Scientist: This site on 5-formyltetrahydrofolate cyclo-ligase from Porphyromonas mixes greasy side chains, acidic loops and exposed backbone. How does a 63-residue minibinder cover the grease while satisfying the polar groups?

The target: MKIAERAFELLRVEEATNVALFLSMPDEVETSYLIQMLGKQGRHTLLVPRVEDEQTIRFYKLQNPQDYQLSGYGILEPKDDVSKALVPEVMIVPGVAFDACGGRVGRGKGYYDRYFELHHDVIRKKIAIGYQLQVMEEPLPMEPFDERMDALVTEEKTYWF

The starting binder: RRRRLSEEQFFRLFKRLYREVFGEEALEEFLELHKDDDFEFYRHAFPDVFVEFFFRRYFPDAW

Computed backbone of the complex, before any changes:
């Protein structure tokens, strides 16, 4: 709840058209409240990810929950692919661990990292969400070319990078 | 390109999560029981602890 409220405050004034989130898995920060708040606001086109193969995600307009199915990768995705993939301008991003310098480590598949690199020219803002205990005091292992987050929201505070 | 936590950061996060979910005493017992196990053992154990941490945050009254 607090994470959703903090993240909403960052997004409510955002001028972006396409905003990406994710449909949280049991091992991710709950996003349903944030999705609900943004939907009520109605200022953005909300996008959610679909795993296309072992290395690739793409983002599609959020649809009614009845129109989703569980993929072979354990991700909720649209039952019918009647829409075209869109590239978000602002992204809400999950992670396993974070640092105080904009570093993020995911589950090791690299979906988001590859997506950031591919769409560098379009993505304007990456906002990670997580719990405070996931924040490491020391910098995460990062290469110079790794994309860093622009903000991190936890239940305790908002980091700006 | 697959970035991962350093082993040191991994263990720190693992212990934080385990302590949060099961408590300090349980963590100490777990570490003693598995003191001779390698990093790969802990890496395979991590997902269950991680899922349990998030489960408790979503369903705090289920305990």
């Amino acid at each position: 709840m607090k994470i959703a409220e903090r993240a909403f405050e960052l997004l409510r004034v955002e001028e972006a058209t396409n905003v990406a989130l994710f449909l949280s898995m049991p091992d991710e920060v709950e996003t349903s409240y944030l999705i609900q708040m943004l939907g009520k606001q109605g200022r953005h086109t909300l996008l959610v990810p679909r795993v296309e193969d072992e290395q690739t995600i793409r983002f599609y307009k959020l649809q009614n929950p009845q129109d989703y199915q569980l993929s072979g990768y354990g991700i909720l995705e649209p039952k019918d692919d009647v829409s075209k993939a869109l590239v978000p301008e602002v992204m809400i991003v999950p992670g396993v661990a974070f640092d105080a310098c904009g570093g993020r480590v995911g589950r090791g598949k690299g979906y988001y990292d590859r997506y950031f690199e591919l769409h560098h020219d379009v993505i304007r803002k990456k906002i990670a969400i997580g719990y405070q205990l996931q924040v490491m005091e020391e910098p995460l292992p990062m290469e110079p070319f790794d994309e860093r987050m622009d903000a991190l929201v936890t239940e305790e505070k908002t980091y700006w990078f | 390109r697959r970035r991962r936590l350093s082993e040191e950061q991994f263990f720190r996060l693992f212990k934080r999560l385990y302590r949060e979910v099961f408590g300090e005493e349980a963590l100490e017992e777990f570490l003693e029981l598995h003191k001779d196990d390698d990093f790969e053992f802990y890496r395979h154990a991590f997902p269950d602890v991680f899922v349990e941490f998030f489960f408790r945050r979503y369903f705090p009254d289920a305990w």

Colleague: We can compare changes to the binder against the template, meaning the best design so far. All structures and outcomes here are predictions, which real binding may not follow.

Scientist: Take tyrosine 58 to glutamate. The tyrosine lies against target Val29 and Glu30 and hydrogen-bonds to the backbone from Glu28 to Glu30. Would this variant outcompete the start?

Colleague: Plausibly it would, so it becomes the template. Glutamate keeps the Glu30 contacts and adds a hydrogen bond to target Tyr131, which may outweigh the lost ring.

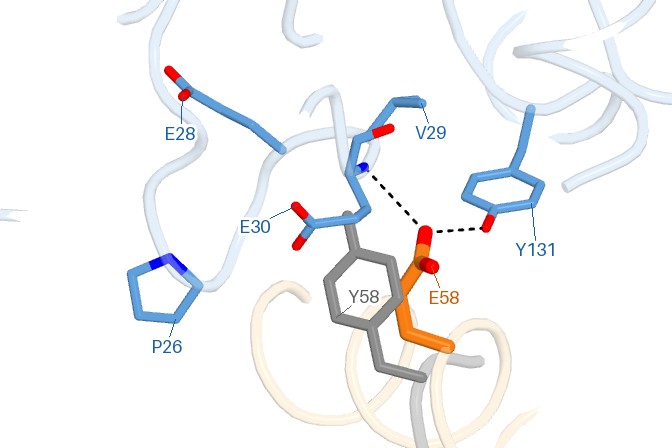
Tyrosine 58 to glutamate near target Glu30 and Tyr131, with the old side chain gray, the new one orange and target residues blue. These views use one predicted model apiece and draw its polar contacts as dashes; a bond that most other predictions lack is treated as absent in the text.

Scientist: Arginine 2 touches target Gly110, and phenylalanine 54 covers Asp27 to Val29, Tyr131 and Gln134. Are arginine 2 to glutamine and phenylalanine 54 to histidine expected to increase affinity?

Colleague: Yes, an increase is expected, and both carry forward. Gln2 hydrogen-bonds to the target backbone at Gly108, and His54 at Asp27 while still touching Tyr131. Either bond could be responsible.

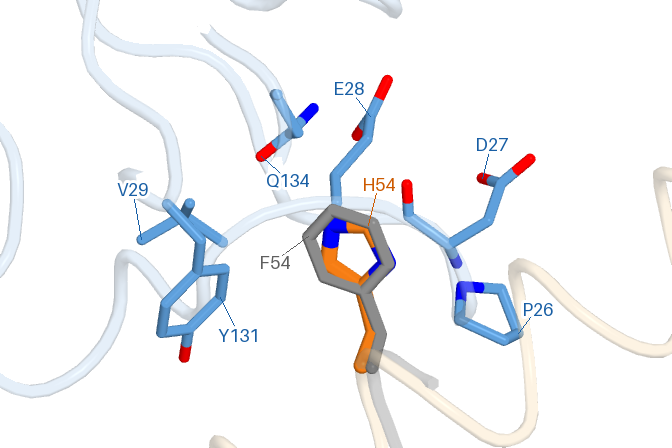
Phenylalanine 54 to histidine beside target Asp27, Glu28 and Tyr131.

Scientist: Does proline 47 to arginine cost us anything? The proline has no steady target contact.

Colleague: Yes, predicted binding falls. Arginine reaches target Asp27, but binder Phe50 leaves target Val96. Perhaps replacing the rigid proline shifts how this helix sits.

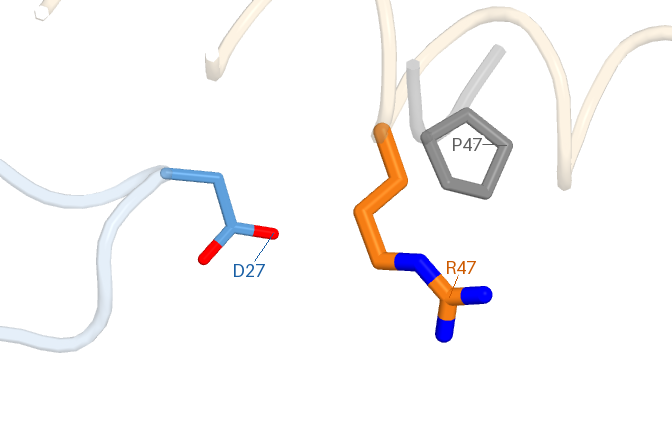
Proline 47 to arginine near target Asp27.

Scientist: Would histidine 54 to glycine outcompete the template? The histidine bonds to target Asp27 and rests against Glu28 and Tyr131.

Colleague: No, plausibly it would lose badly. Glycine only grazes Tyr131. Losing the packing and the hydrogen bond probably hurts, and glycine also tends to loosen helices.

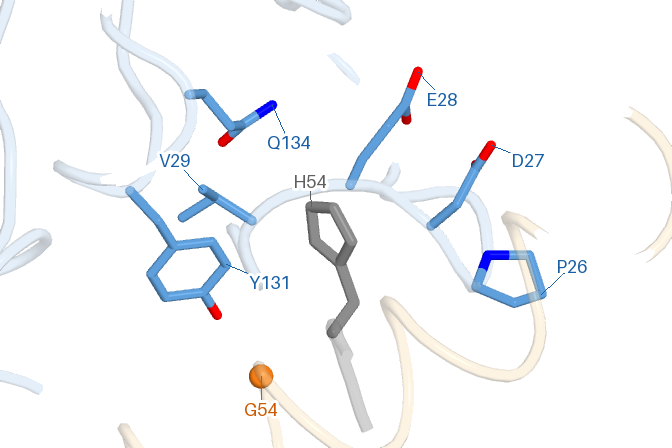
Histidine 54 to glycine beside target Asp27, Glu28 and Tyr131.

Scientist: Is glutamate 8 to lysine, with proline 47 to arginine, expected to increase affinity? Neither original residue steadily touches the target.

Colleague: No, a decrease is expected. Lys8 makes no lasting contact, Arg47 only brushes target Asp27, and binder Phe50 again leaves Val96. I suspect the arginine, since it also loses alone.

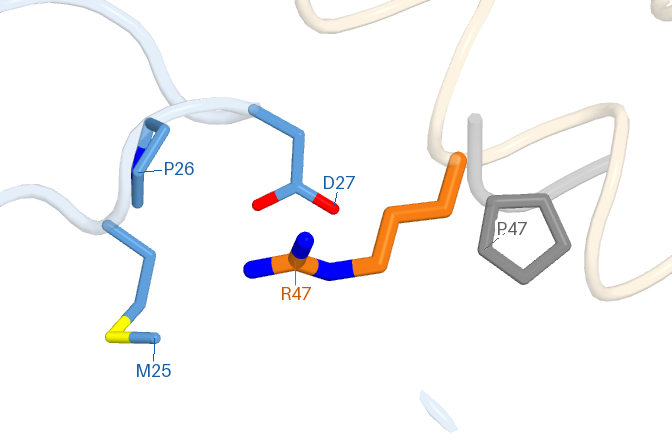
Proline 47 to arginine near target Pro26 and Asp27.

Scientist: Does glutamate 8 to lysine cost anything alongside phenylalanine 50 to leucine? That ring contacts target Asp27, Val96 and Gln134.

Colleague: No, the pair gains predicted binding and enters the template. Leu50 keeps Asp27 and Val96 but releases Gln134, while Lys8 stays clear of the target. The smaller side chain may fit better, though neither change is tested alone.

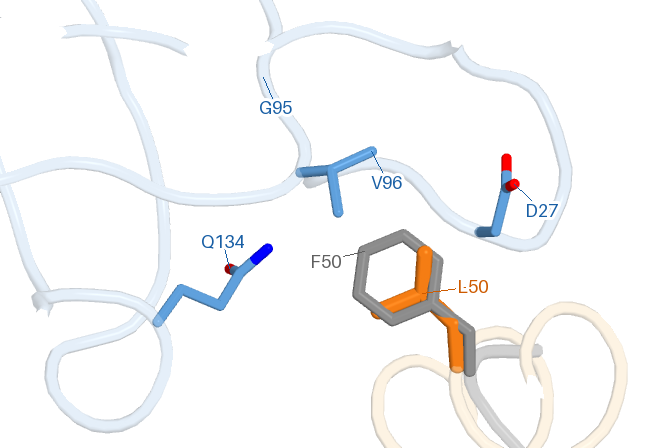
Phenylalanine 50 to leucine among target Asp27, Val96 and Gln134.

Scientist: Leucine 13 sits against target Met136. Would leucine 13 to phenylalanine outcompete the template?

Colleague: No, plausibly it would lose. The ring adds target Gln134, but binder Gln9 and Arg16 lose their backbone bonds to target Glu138 and Val135. Its bulk may displace the first helix.

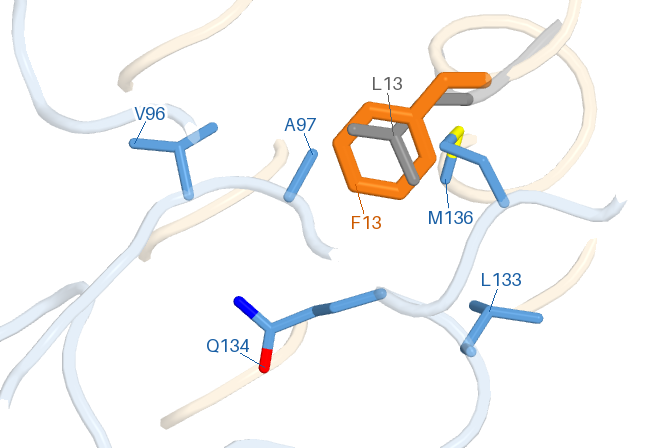
Leucine 13 to phenylalanine near target Gln134 and Met136.

Scientist: Are leucine 13 to tyrosine and glutamine 2 to histidine expected to raise affinity? The leucine touches target Met136, and the glutamine Gly108 and Lys109.

Colleague: No, a large decrease is expected. His2 loses steady contact. Tyr13 bonds to the target's Val96 backbone, yet Gln9 and Arg16 lose the same bonds as before. That suggests crowding again, though His2 may share the blame.

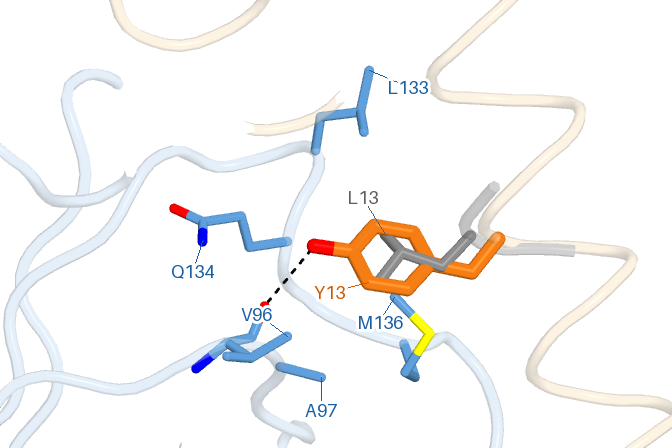
Leucine 13 to tyrosine among target Val96, Leu133, Gln134 and Met136.

Scientist: Do histidine 54 to arginine and glutamate 58 to alanine cost us anything? Both original residues touch target Tyr131, with the histidine also on Asp27 to Val29 and the glutamate on Glu30.

Colleague: Yes, much predicted binding is lost. Arg54 finds a salt bridge with target Glu30 and new backbone bonds, while Ala58 has no steady partner. Both abandon Tyr131, and the new bonds apparently cannot compensate.

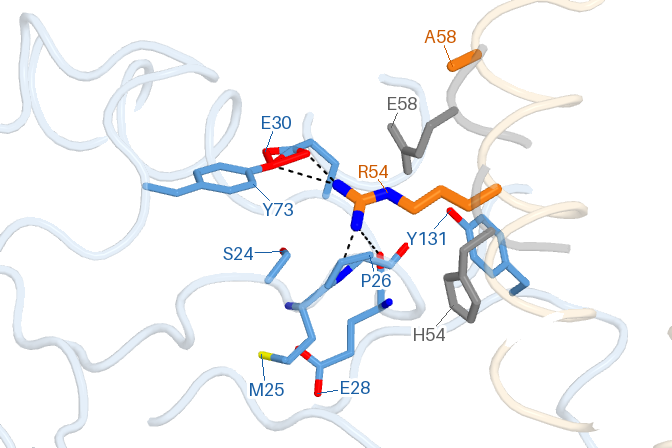
Histidine 54 to arginine and glutamate 58 to alanine near target Pro26, Glu30 and Tyr131.

Scientist: Leucine 5 nestles against target Ala97 and Val105, and glutamate 20 against Leu133. Would leucine 5 to arginine with glutamate 20 to phenylalanine outcompete the template?

Colleague: No, plausibly it would lose heavily. The binder cannot be placed reliably, so its contacts are unknown. Putting a charge on a greasy patch is one possible cause.

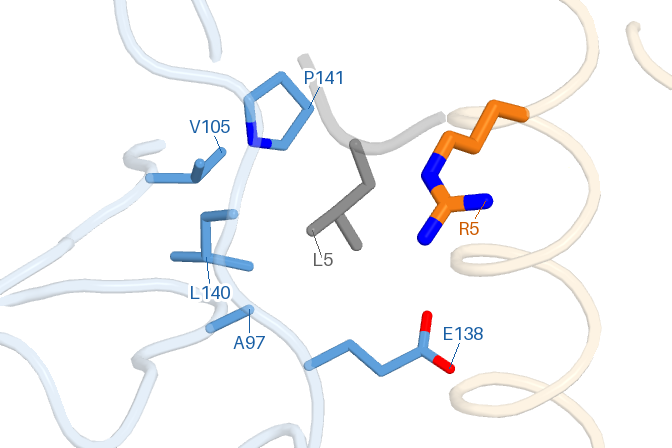
Leucine 5 to arginine near target Ala97 and Val105, with the variant laid onto the template's pose.

Scientist: Are arginine 1 to tyrosine and phenylalanine 53 to asparagine expected to increase affinity? The arginine pairs with target Glu117, and the ring covers Tyr131 and Leu133.

Colleague: No, a steep decrease is expected, again with no trustworthy placement. Removing a salt bridge or uncovering hydrophobic surface could each contribute.

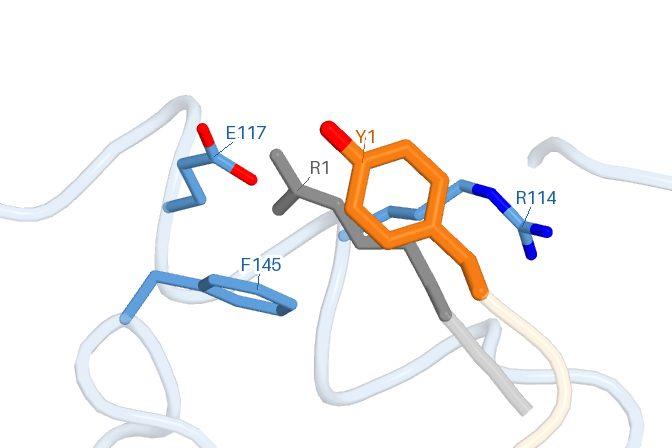
Arginine 1 to tyrosine near target Arg114, Glu117 and Phe145.

Scientist: Glutamine 9 hydrogen-bonds to the target backbone at Glu138 and Pro139, while glutamate 20 touches Leu133. Do glutamine 9 to isoleucine and glutamate 20 to valine cost anything?

Colleague: Yes, predicted binding drops. Val20 keeps Leu133, and Ile9 lies against target Met136, Glu138 and Leu140. Isoleucine's side chain cannot hydrogen-bond, which may be the trouble.

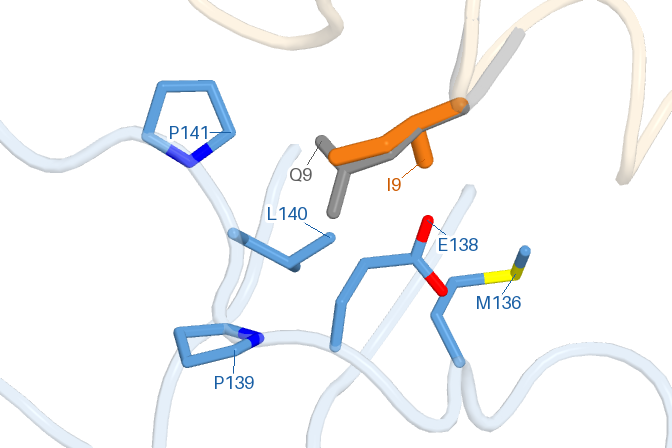
Glutamine 9 to isoleucine near target Met136, Glu138, Pro139 and Leu140.

Scientist: Would arginine 4 to tyrosine with valine 51 to alanine outcompete the template? The arginine skims target Val105 and Pro141, and the valine meets Pro26 and Asp27.

Colleague: Yes, plausibly, and both carry forward. Tyr4 leans on target Arg107, whose backbone gains a bond from binder Arg43, and Ala51 keeps the valine's partners. An aromatic ring suits an arginine neighbor, but the smaller alanine may help too.

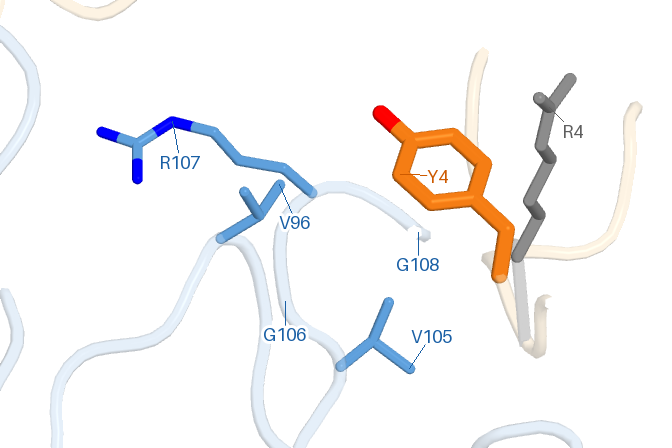
Arginine 4 to tyrosine near target Val105 and Arg107.

Scientist: Arginine 3 forms salt bridges with target Asp113 and Asp146 and backbone bonds with Arg104 and Pro141. Is arginine 3 to alanine expected to raise affinity, together with phenylalanine 53 to isoleucine over target Tyr131 and Leu133?

Colleague: No, a large decrease is expected. Ala3 loses that whole network, and Ile53 keeps only Tyr131. Either loss could matter.

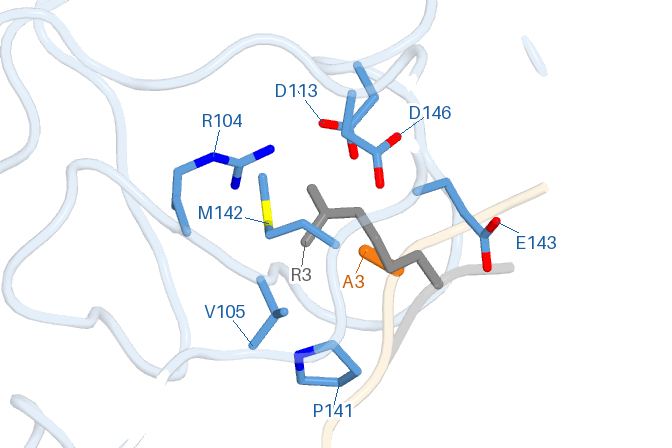
Arginine 3 to alanine among target Arg104, Asp113, Pro141 and Asp146.

Scientist: Do aspartate 36 to glycine and aspartate 37 to glutamate cost anything? Neither loop residue steadily touches the target.

Colleague: No cost; predicted binding holds about level, and the template stays. The replacements also lie away from the interface, which probably explains it.

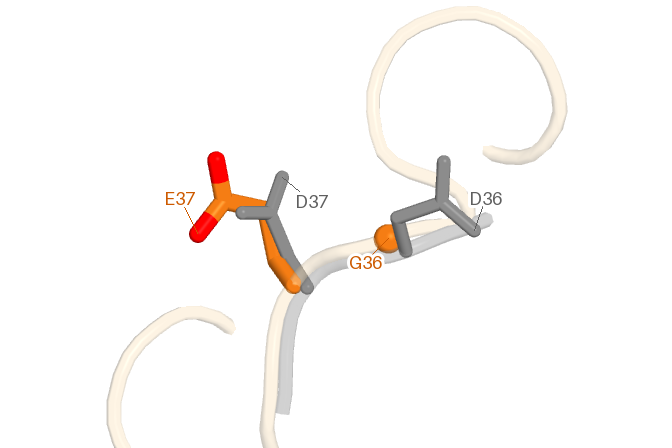
Aspartate 36 to glycine and aspartate 37 to glutamate, with no target residue close enough to draw.

Scientist: Leucine 17 touches target Leu133, and proline 47 now grazes Asp27. Would leucine 17 to alanine with proline 47 to arginine outcompete the template?

Colleague: No, plausibly it would fall far behind. Ala17 hardly reaches Leu133. Arg47 forms a salt bridge with Asp27 but approaches the target's positive Arg107. Lost packing may compound an already unfavorable arginine.

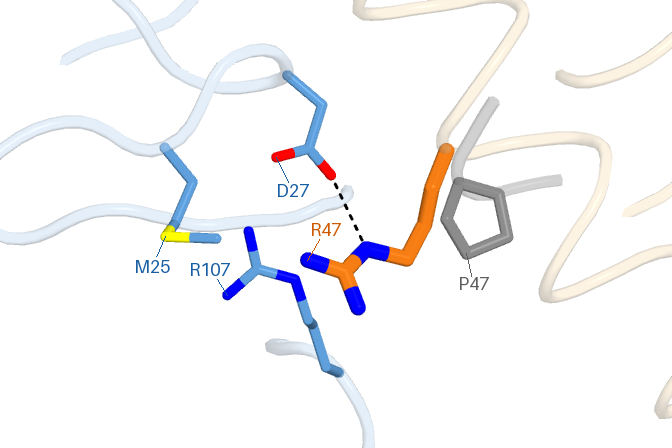
Proline 47 to arginine near target Asp27 and Arg107.

Scientist: Are glutamine 2 to histidine and glutamine 9 to asparagine expected to increase affinity? Gln2 now just brushes target Gly108, while Gln9 bonds to Glu138 and Pro139 and touches Leu140.

Colleague: No, a decrease is expected. His2 bonds to the Gly108 backbone, but Asn9 touches only target Met136, and binder Arg3 loses Asp113. Asparagine may be too short for glutamine's backbone bonds.

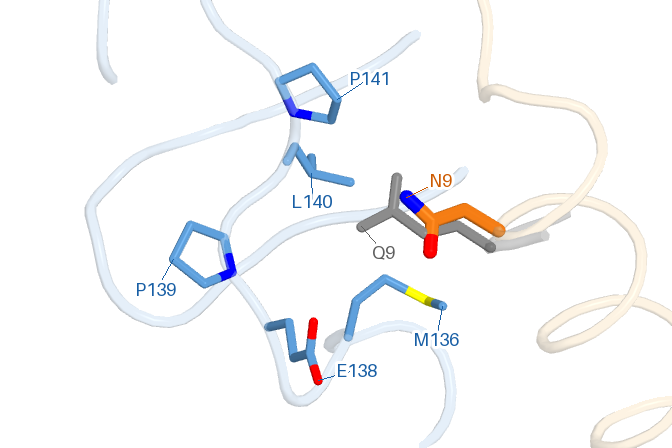
Glutamine 9 to asparagine near target Met136, Glu138 and Pro139.

Scientist: Which design comes out best?

Colleague: The template carrying Gln2, Tyr4, Lys8, Leu50, Ala51, His54 and Glu58. It is predicted to bind far better than the start, with a confidently modelled interface.

Its sequence: RQRYLSEKQFFRLFKRLYREVFGEEALEEFLELHKDDDFEFYRHAFPDVLAEFHFRREFPDAW

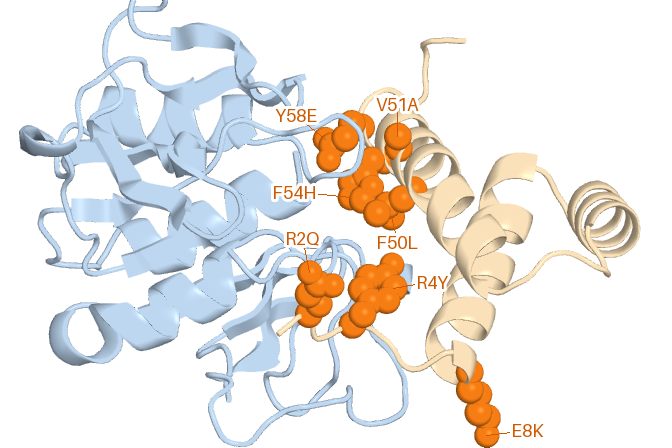
The final complex, with the target pale blue, the binder pale orange and side chains that differ from the start as orange spheres.

Scientist: So what does this target want?

Colleague: The predictions favor hydrophobic cover of the right size: binder Leu5 on target Ala97 and Val105, Leu13 on Met136, and Leu17 and Phe53 on Leu133. They also favor polar groups with the right reach: binder Arg3 between target Asp113 and Asp146, Gln9 and Arg16 along the backbone from Leu133 to Pro139, and His54 and Glu58 between the acidic loop and Tyr131. Binder Tyr4 against target Arg107 and compact side chains at 50 and 51 look suitable, though much of this evidence comes from paired changes.

In the binder, the predictions argue against aromatic rings at 13, arginine at 47, glycine at 54, and giving up established packing or backbone bonds for a new salt bridge.